The target is an RNA polymerase sigma-70 factor from Bacteroidaceae, possibly just one domain of it. Such factors direct bacterial RNA polymerase to promoters.

Target sequence: MFKTSELEELFKENYDALCMFSMHYVEGFEAAEDIVMDSFSKLYEKVSAGEKIVSPKLYLYQMTKNASIDYVRKKLNLSPIVWRVPSGCLKPRWMS

The starting design was a 90-residue minibinder: GLTEEELRYYSNFFRAFGIEASEEAIRTLFRLAEAGDEPAFRRRMKAAIRESLDEPEEEIEAMAELITEAFYDTRDRFRPIMEERDALRQ

The predicted pose of the binder on its target:
Amino acid sequence: MFKTSELEELFKENYDALCMFSMHYVEGFEAAEDIVMDSFSKLYEKVSAGEKIVSPKLYLYQMTKNASIDYVRKKLNLSPIVWRVPSGCLKPRWMS
Amino acid sequence: GLTEEELRYYSNFFRAFGIEASEEAIRTLFRLAEAGDEPAFRRRMKAAIRESLDEPEEEIEAMAELITEAFYDTRDRFRPIMEERDALRQ
């Protein structure tokens, strides 16, 4: 919805940075673009549904990171990362 | 220490978050991570964020957690190179 015009402007301002961030995990700019676009679509849906998102920028980075890691794990035929609720200190399972 | 290639990689890593991390900051974060000094690492990470971004403390804290997790993830991408180098020093 256009009440989300601030969200679209935020996305335009951070698109290149989010793609560069994703490319620290994934190979290929096209994969990074797909992940970033999917992350924005999910944030857009949450905001449109009336969810309170305190920091949309931080949310986009968190979603992009998780989706990038899941993309790499899927491509390597590994189990998805099990993420804990943010109140916990997370260790990547593959490091234990 | 860190090679010029590793410093360049991590400089770009921080720039993706809008953070201009100095060579000193990157080297310090690496030393603290190797030492396992999580409180000092977290304090230095938050300082680097504050130097680059004007955000409320709540957001700086959340950013520090996110970037710290990504930092360790990307450090593992250099792990084979670092392990080979450590073995040669044995």

The site is mostly helical, taking in the target's Met20 to Glu27, a stretch around Tyr61 and Lys65, and Trp83 and Trp94 near the C-terminus.

All structures and outcomes here come from computational predictions of the interface, not from measurement. Each trial mutated the incumbent, the best design so far, and was ranked against it. The starting design could not be placed on the target with confidence, so its contacts were unknown.

## Trial 1: F17V

F17V swapped an aromatic ring in the binder's first helix for a small, branched side chain. The variant ranked lower, and its placement remained uncertain.

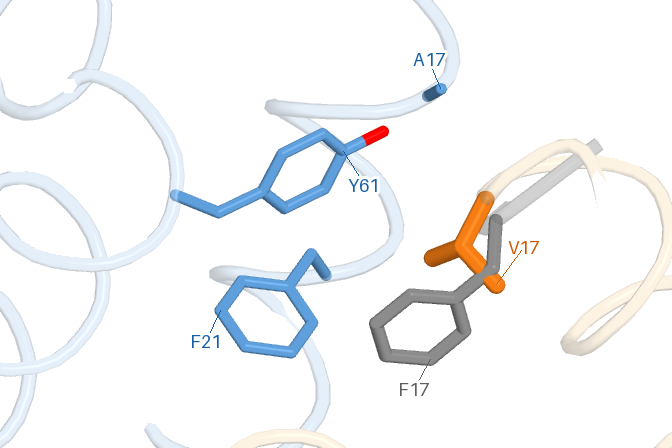
F17V near the target's Ala17, Phe21 and Tyr61, with the old side chain in gray, the new one in orange and target residues in blue. Throughout, dashed lines are the polar contacts of just the one model drawn; the text goes by what most predictions agree on, which may be fewer bonds.

## Trial 2: E69D and D73E

In the binder's fourth helix, E69D shortened one acidic side chain and D73E lengthened another. This charge-preserving exchange ranked lower, with no dependable contacts to explain why.

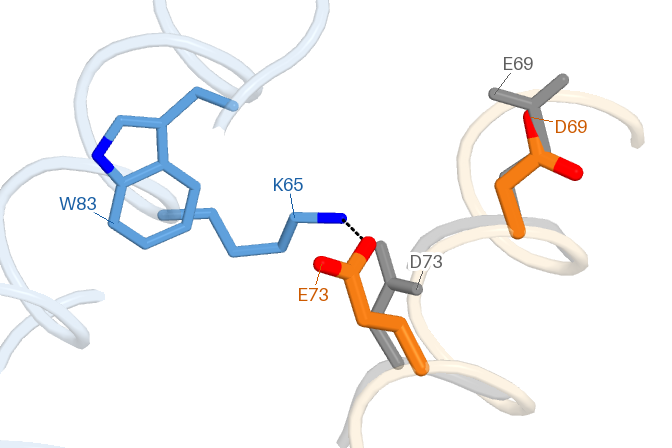
E69D and D73E with the target's Lys65 and Trp83, the old binder overlaid on the new pose.

## Trial 3: L66Q

L66Q put a polar amide in place of a fourth-helix leucine. The ranking fell, and the pose stayed unresolved.

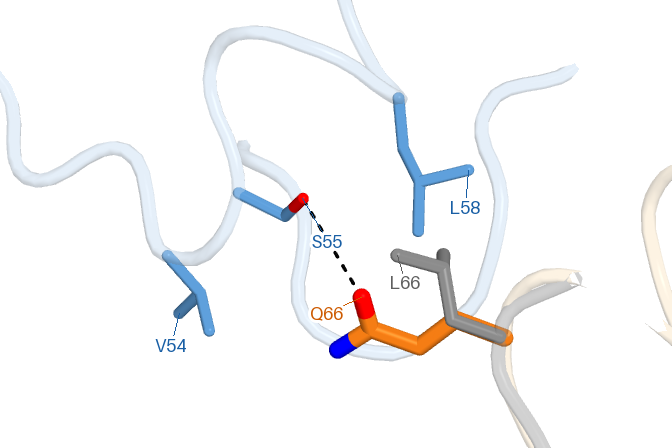
L66Q with the target's Val54, Ser55 and Leu58, the old binder overlaid on the new pose.

## Trial 4: L66A and P80A

L66A trimmed the same leucine, while P80A removed a proline farther along the helix. Although alanine generally suits helices, the pair ranked lower and produced no reliable pose.

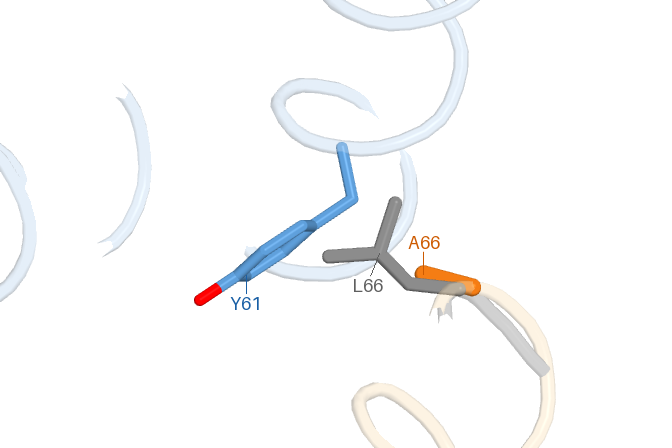
L66A with the target's Tyr61, the old binder overlaid on the new pose.

## Trial 5: A16Q and F17D

A16Q and F17D made two nonpolar first-helix neighbors polar, one of them charged. The design ranked below the incumbent, its position still in doubt.

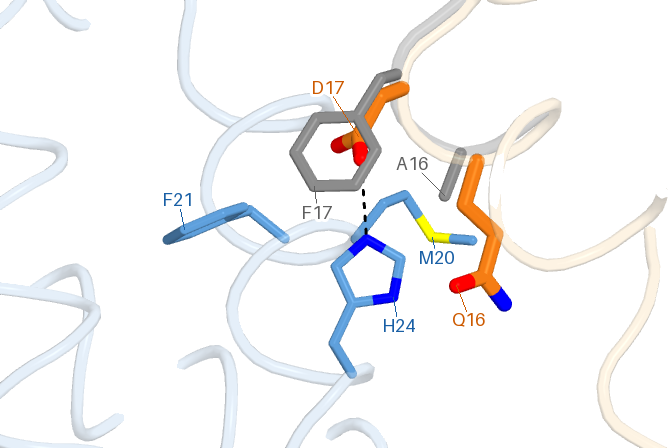
A16Q and F17D with the target's Met20, Phe21 and His24, the old binder overlaid on the new pose.

## Trial 6: F17Y

F17Y kept the binder's ring and added a hydroxyl. It ranked lower, and no trustworthy interface emerged.

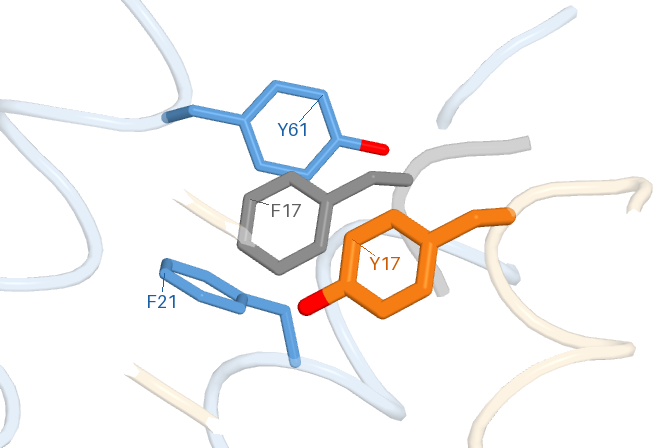
F17Y near the target's Phe21 and Tyr61.

## Trial 7: E65M

E65M traded a fourth-helix charge for flexible, nonpolar methionine. The result was a lower rank and another uncertain placement.

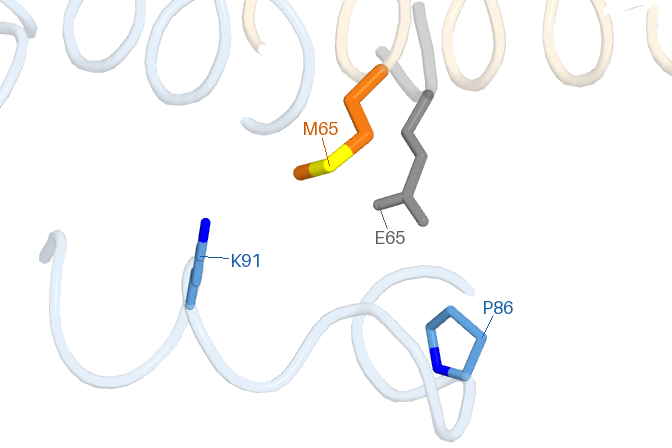
E65M near the target's Pro86 and Lys91.

## Trial 8: D76E and R77Q

D76E lengthened an acid in the fourth helix, and R77Q removed the positive charge beside it. Together they ranked lower, without settling the binder anywhere.

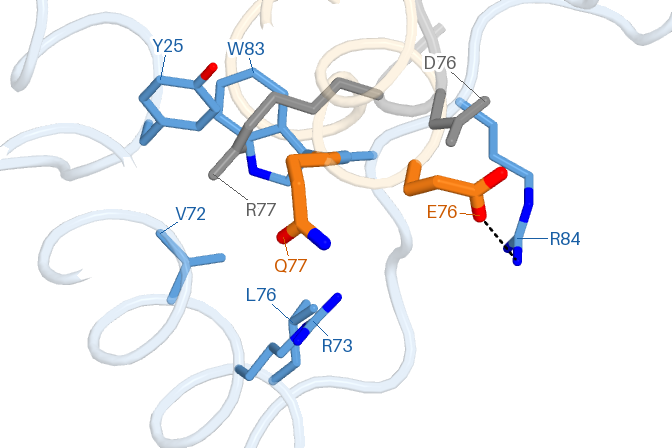
D76E and R77Q with the target's Tyr25, Val72 and Trp83, the old binder overlaid on the new pose.

## Trial 9: R77W

R77W replaced that arginine with bulky tryptophan. The variant came in lower, for reasons its unreliable pose could not reveal.

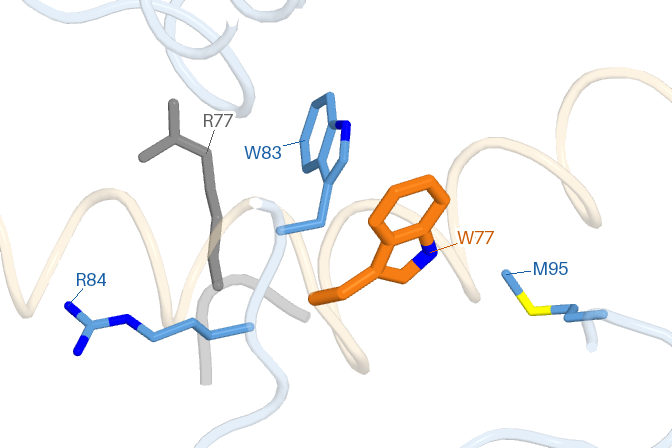
R77W with the target's Trp83, Arg84 and Met95, the old binder overlaid on the new pose.

## Trial 10: E65N and A70V

E65N neutralized a fourth-helix acid, and A70V enlarged a nearby alanine. They ranked lower, again without a credible pose, so the starting design remained the incumbent.

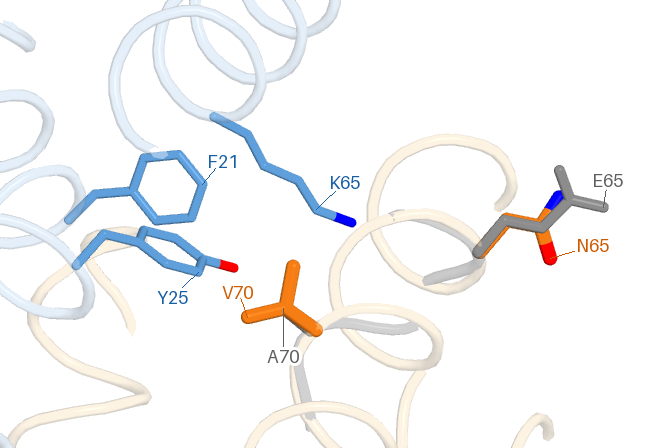
E65N and A70V with the target's Phe21, Tyr25 and Lys65, the old binder overlaid on the new pose.

## Trial 11: A16S and F17V

A16S added a hydroxyl to the first helix, and F17V shrank its neighbor. The pair ranked far higher and became the incumbent, now with a confident pose.

The binder's Ser16 packed against the target's Met20 and Phe21, and its backbone hydrogen-bonded to Tyr61. Val17 nestled against the target's Phe21 and Tyr61. Compact side chains may let the helix approach these rings closely. Yet F17V alone had ranked lower, so serine mattered alongside valine; it was never tried by itself.

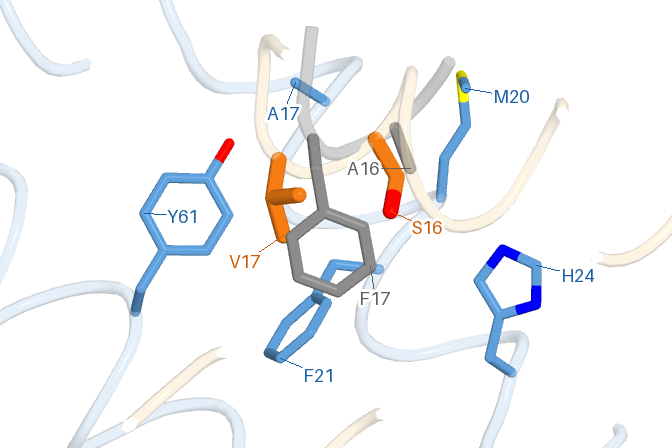
A16S and F17V with the target's Met20, Phe21, His24 and Tyr61.

## Trial 12: T74V

T74V replaced a hydroxyl with a methyl group at a fourth-helix position that only grazed the target's His24. The design ranked higher and was carried forward.

The pose shifted, but Val74 still just brushed His24, so its contacts do not explain the gain. A nonpolar group may simply be easier to shield from water here.

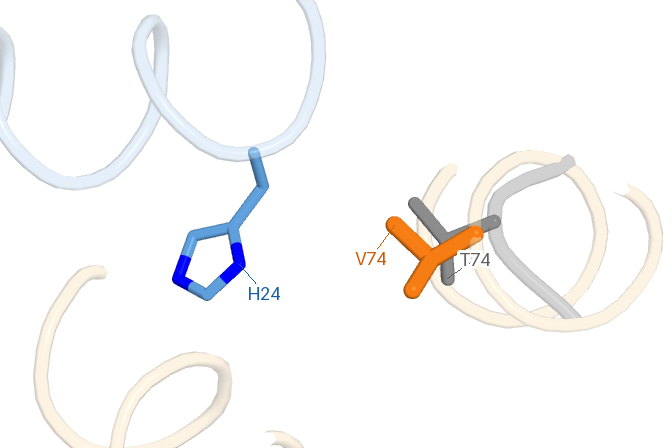
T74V with the target's His24, the old binder overlaid on the new pose.

## Trial 13: E59V and E69Q

E59V and E69Q removed two binder charges. Glu59 had hydrogen-bonded to the target's Ser55, and Glu69 had formed a salt bridge with Lys65. The ranking hardly moved, and the incumbent stayed.

Val59 now rested on Ser55, while Gln69 packed against Lys65 and hydrogen-bonded to it. In a shifted pose, the binder gained packing on the target's Leu58, Lys65 and His24, but its Arg77 lost a hydrogen bond to the His24 backbone. Gains and losses plausibly canceled.

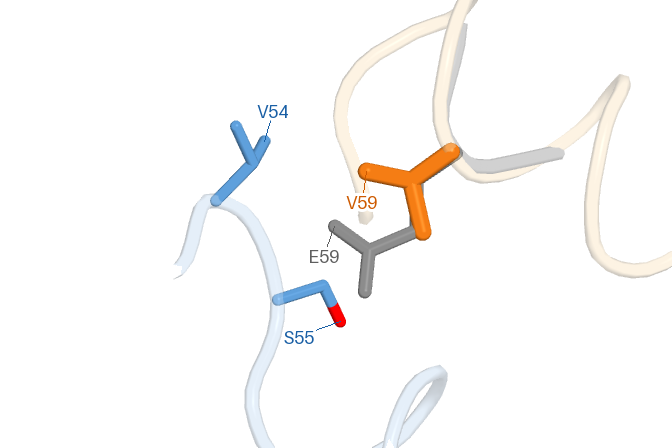
E59V with the target's Val54 and Ser55, the old binder overlaid on the new pose.

## Trial 14: F13Y and E38R

F13Y added a hydroxyl to a ring that lay against the target's Phe21 and His24. E38R reversed a third-helix charge with no consistent target contact. This variant ranked far lower, and the pose became unreliable.

The hydroxyl may have crowded a snug contact, or the arginine may have disturbed the binder itself; the trial could not separate them.

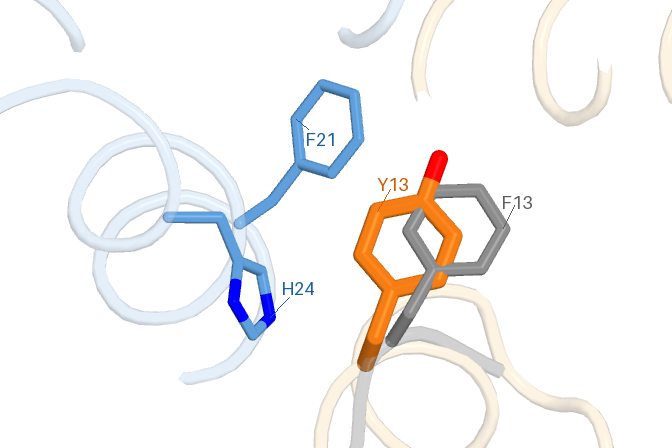
F13Y with the target's Phe21 and His24.

## Trial 15: N12L and R77I

N12L and R77I made two binder positions hydrophobic. Asn12 had skimmed the target's Met20 and His24, while Arg77 had hydrogen-bonded to the His24 backbone. The pair ranked higher and took over as incumbent.

Leu12 only brushed His24, but Ile77 packed against the target's Trp83 and Trp94. As the pose shifted, the binder's Asp73 gained a hydrogen bond to Trp94, Val74 settled onto His24, and Phe78 onto Tyr25. Covering the tryptophans is a plausible explanation, though neither mutation was tested alone. Hydrophobicity at 77 was no guarantee: tryptophan there had ranked lower in the starting design.

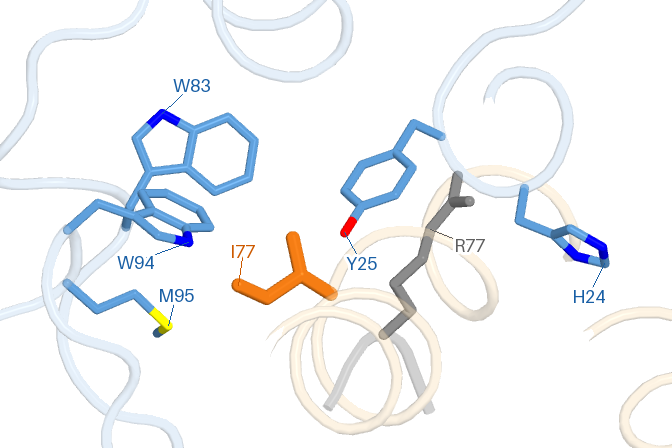
R77I with the target's His24, Tyr25, Trp83 and Trp94.

## Trial 16: L12H and L66S

L12H and L66S made two binder leucines polar. Leu12 had lightly touched the target's His24, and Leu66 had packed against Tyr61 and Gln62. The design ranked far lower and could no longer be placed confidently.

Lost packing at 66 is the likelier cause, consistent with the earlier glutamine and alanine variants, but His12 may have contributed.

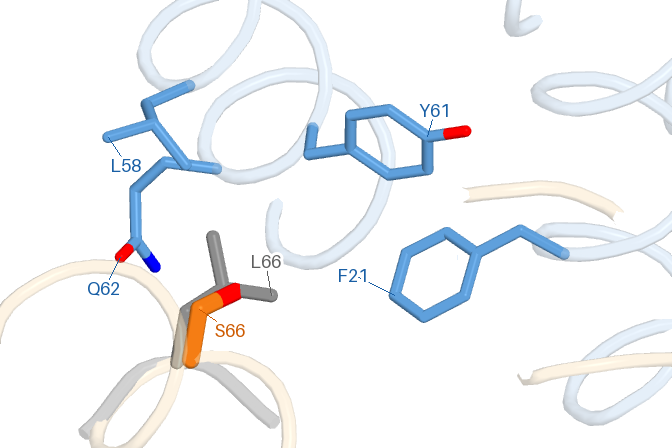
L66S with the target's Phe21, Leu58, Tyr61 and Gln62, the variant overlaid on the earlier pose.

## Trial 17: S16D and A62L

S16D charged the serine that sat against the target's Met20 and Phe21, and A62L enlarged a residue at the fringe of Leu58. The variant ranked about level with the incumbent and was not kept.

Asp16 preserved the packing and the backbone bond to the target's Tyr61, adding a hydrogen bond to His24. Leu62 still only grazed Leu58. Position 16 apparently accepts more than one short polar residue.

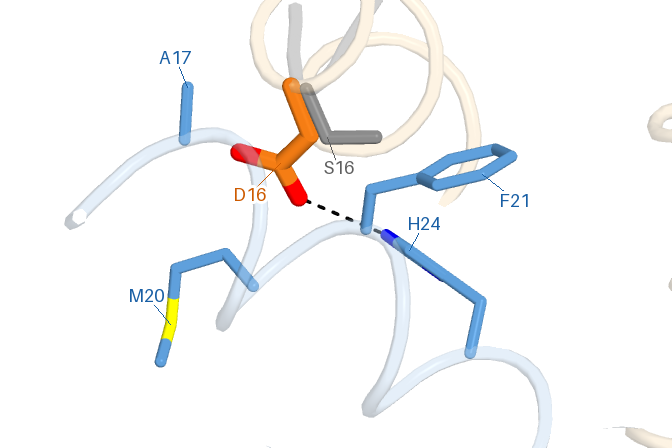
S16D with the target's Met20, Phe21 and His24.

## Trial 18: E69Q and D76Y

E69Q neutralized the binder's salt-bridge partner for the target's Lys65, and D76Y put a ring where aspartate had touched Pro86. The rank was essentially unchanged, so the incumbent held.

Gln69 hydrogen-bonded to Lys65, and Tyr76 reached both Pro86 and Cys89. The binder's Val74 gained packing on the target's Tyr25, and its Arg85 no longer sat near the like-charged Lys75. The contacts do not explain why these apparent benefits brought no gain.

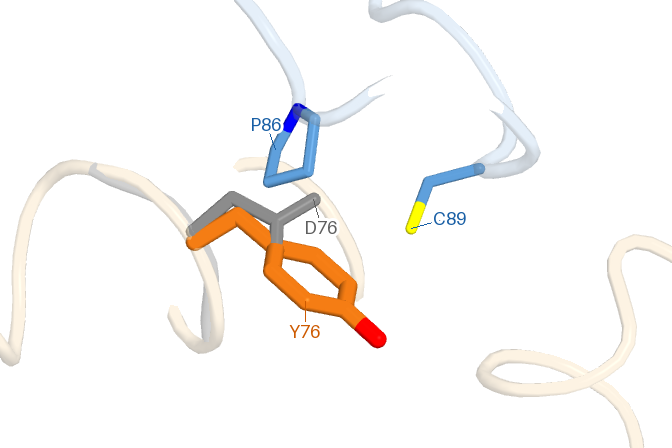
D76Y with the target's Pro86 and Cys89.

## Trial 19: L12V

L12V shortened the binder leucine at the edge of the target's His24. It ranked about the same and was left behind.

Val12 brushed Met20 and His24, while the binder's Ile77 lost its packing on Trp94. Position 12 seems peripheral, and that tryptophan contact may not be essential.

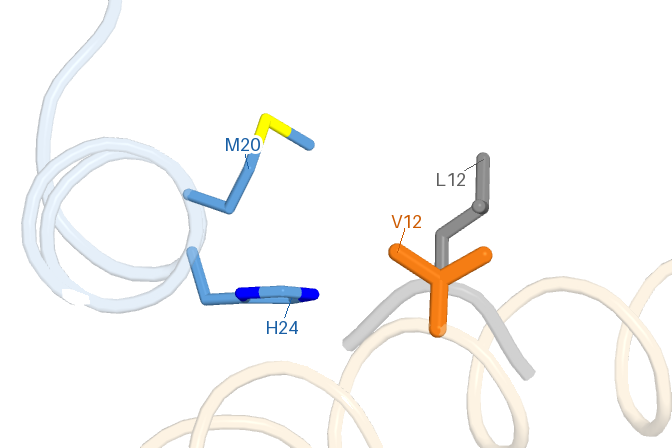
L12V with the target's Met20 and His24.

## What this target wants

The best design came from trial 15 and carried N12L, A16S, F17V, T74V and R77I. It ranked far higher than the start, with a confidently predicted interface.

Final sequence: GLTEEELRYYSLFFRSVGIEASEEAIRTLFRLAEAGDEPAFRRRMKAAIRESLDEPEEEIEAMAELITEAFYDVRDIFRPIMEERDALRQ

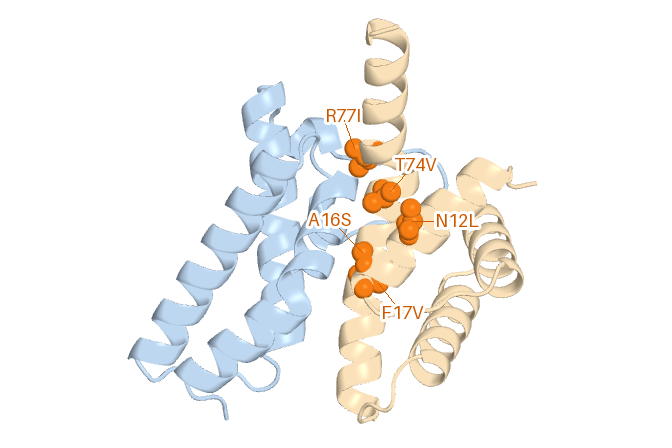
The final complex, with the target in pale blue, the binder in pale orange and side chains that differ from the start as orange spheres.

The predictions favor two binder helices covering the target's aromatic residues. On the first, a short polar residue at 16 paired with valine at 17 fits against the target's Met20, Phe21 and Tyr61, while the binder's Tyr9 and Phe13 cover His24.

On the fourth helix, they favor nonpolar side chains: Leu66 against the target's Tyr61 and Gln62, Ala70 against Phe21, Val74 against His24, and Ile77 and Phe78 against the tryptophans. Polar contacts complete the modelled interface. The binder's Asp73 hydrogen-bonds to the target's Tyr25 and Trp94, and its Arg85 and Arg89 pair with Glu27, though these were not tested individually. At 69, either glutamate or glutamine appears to suit the target's Lys65.

The predictions argue against small or polar replacements for Leu66 and, less certainly, a hydroxyl on Phe13. Variants with extra bulk at 62 or 76 brought no computed benefit.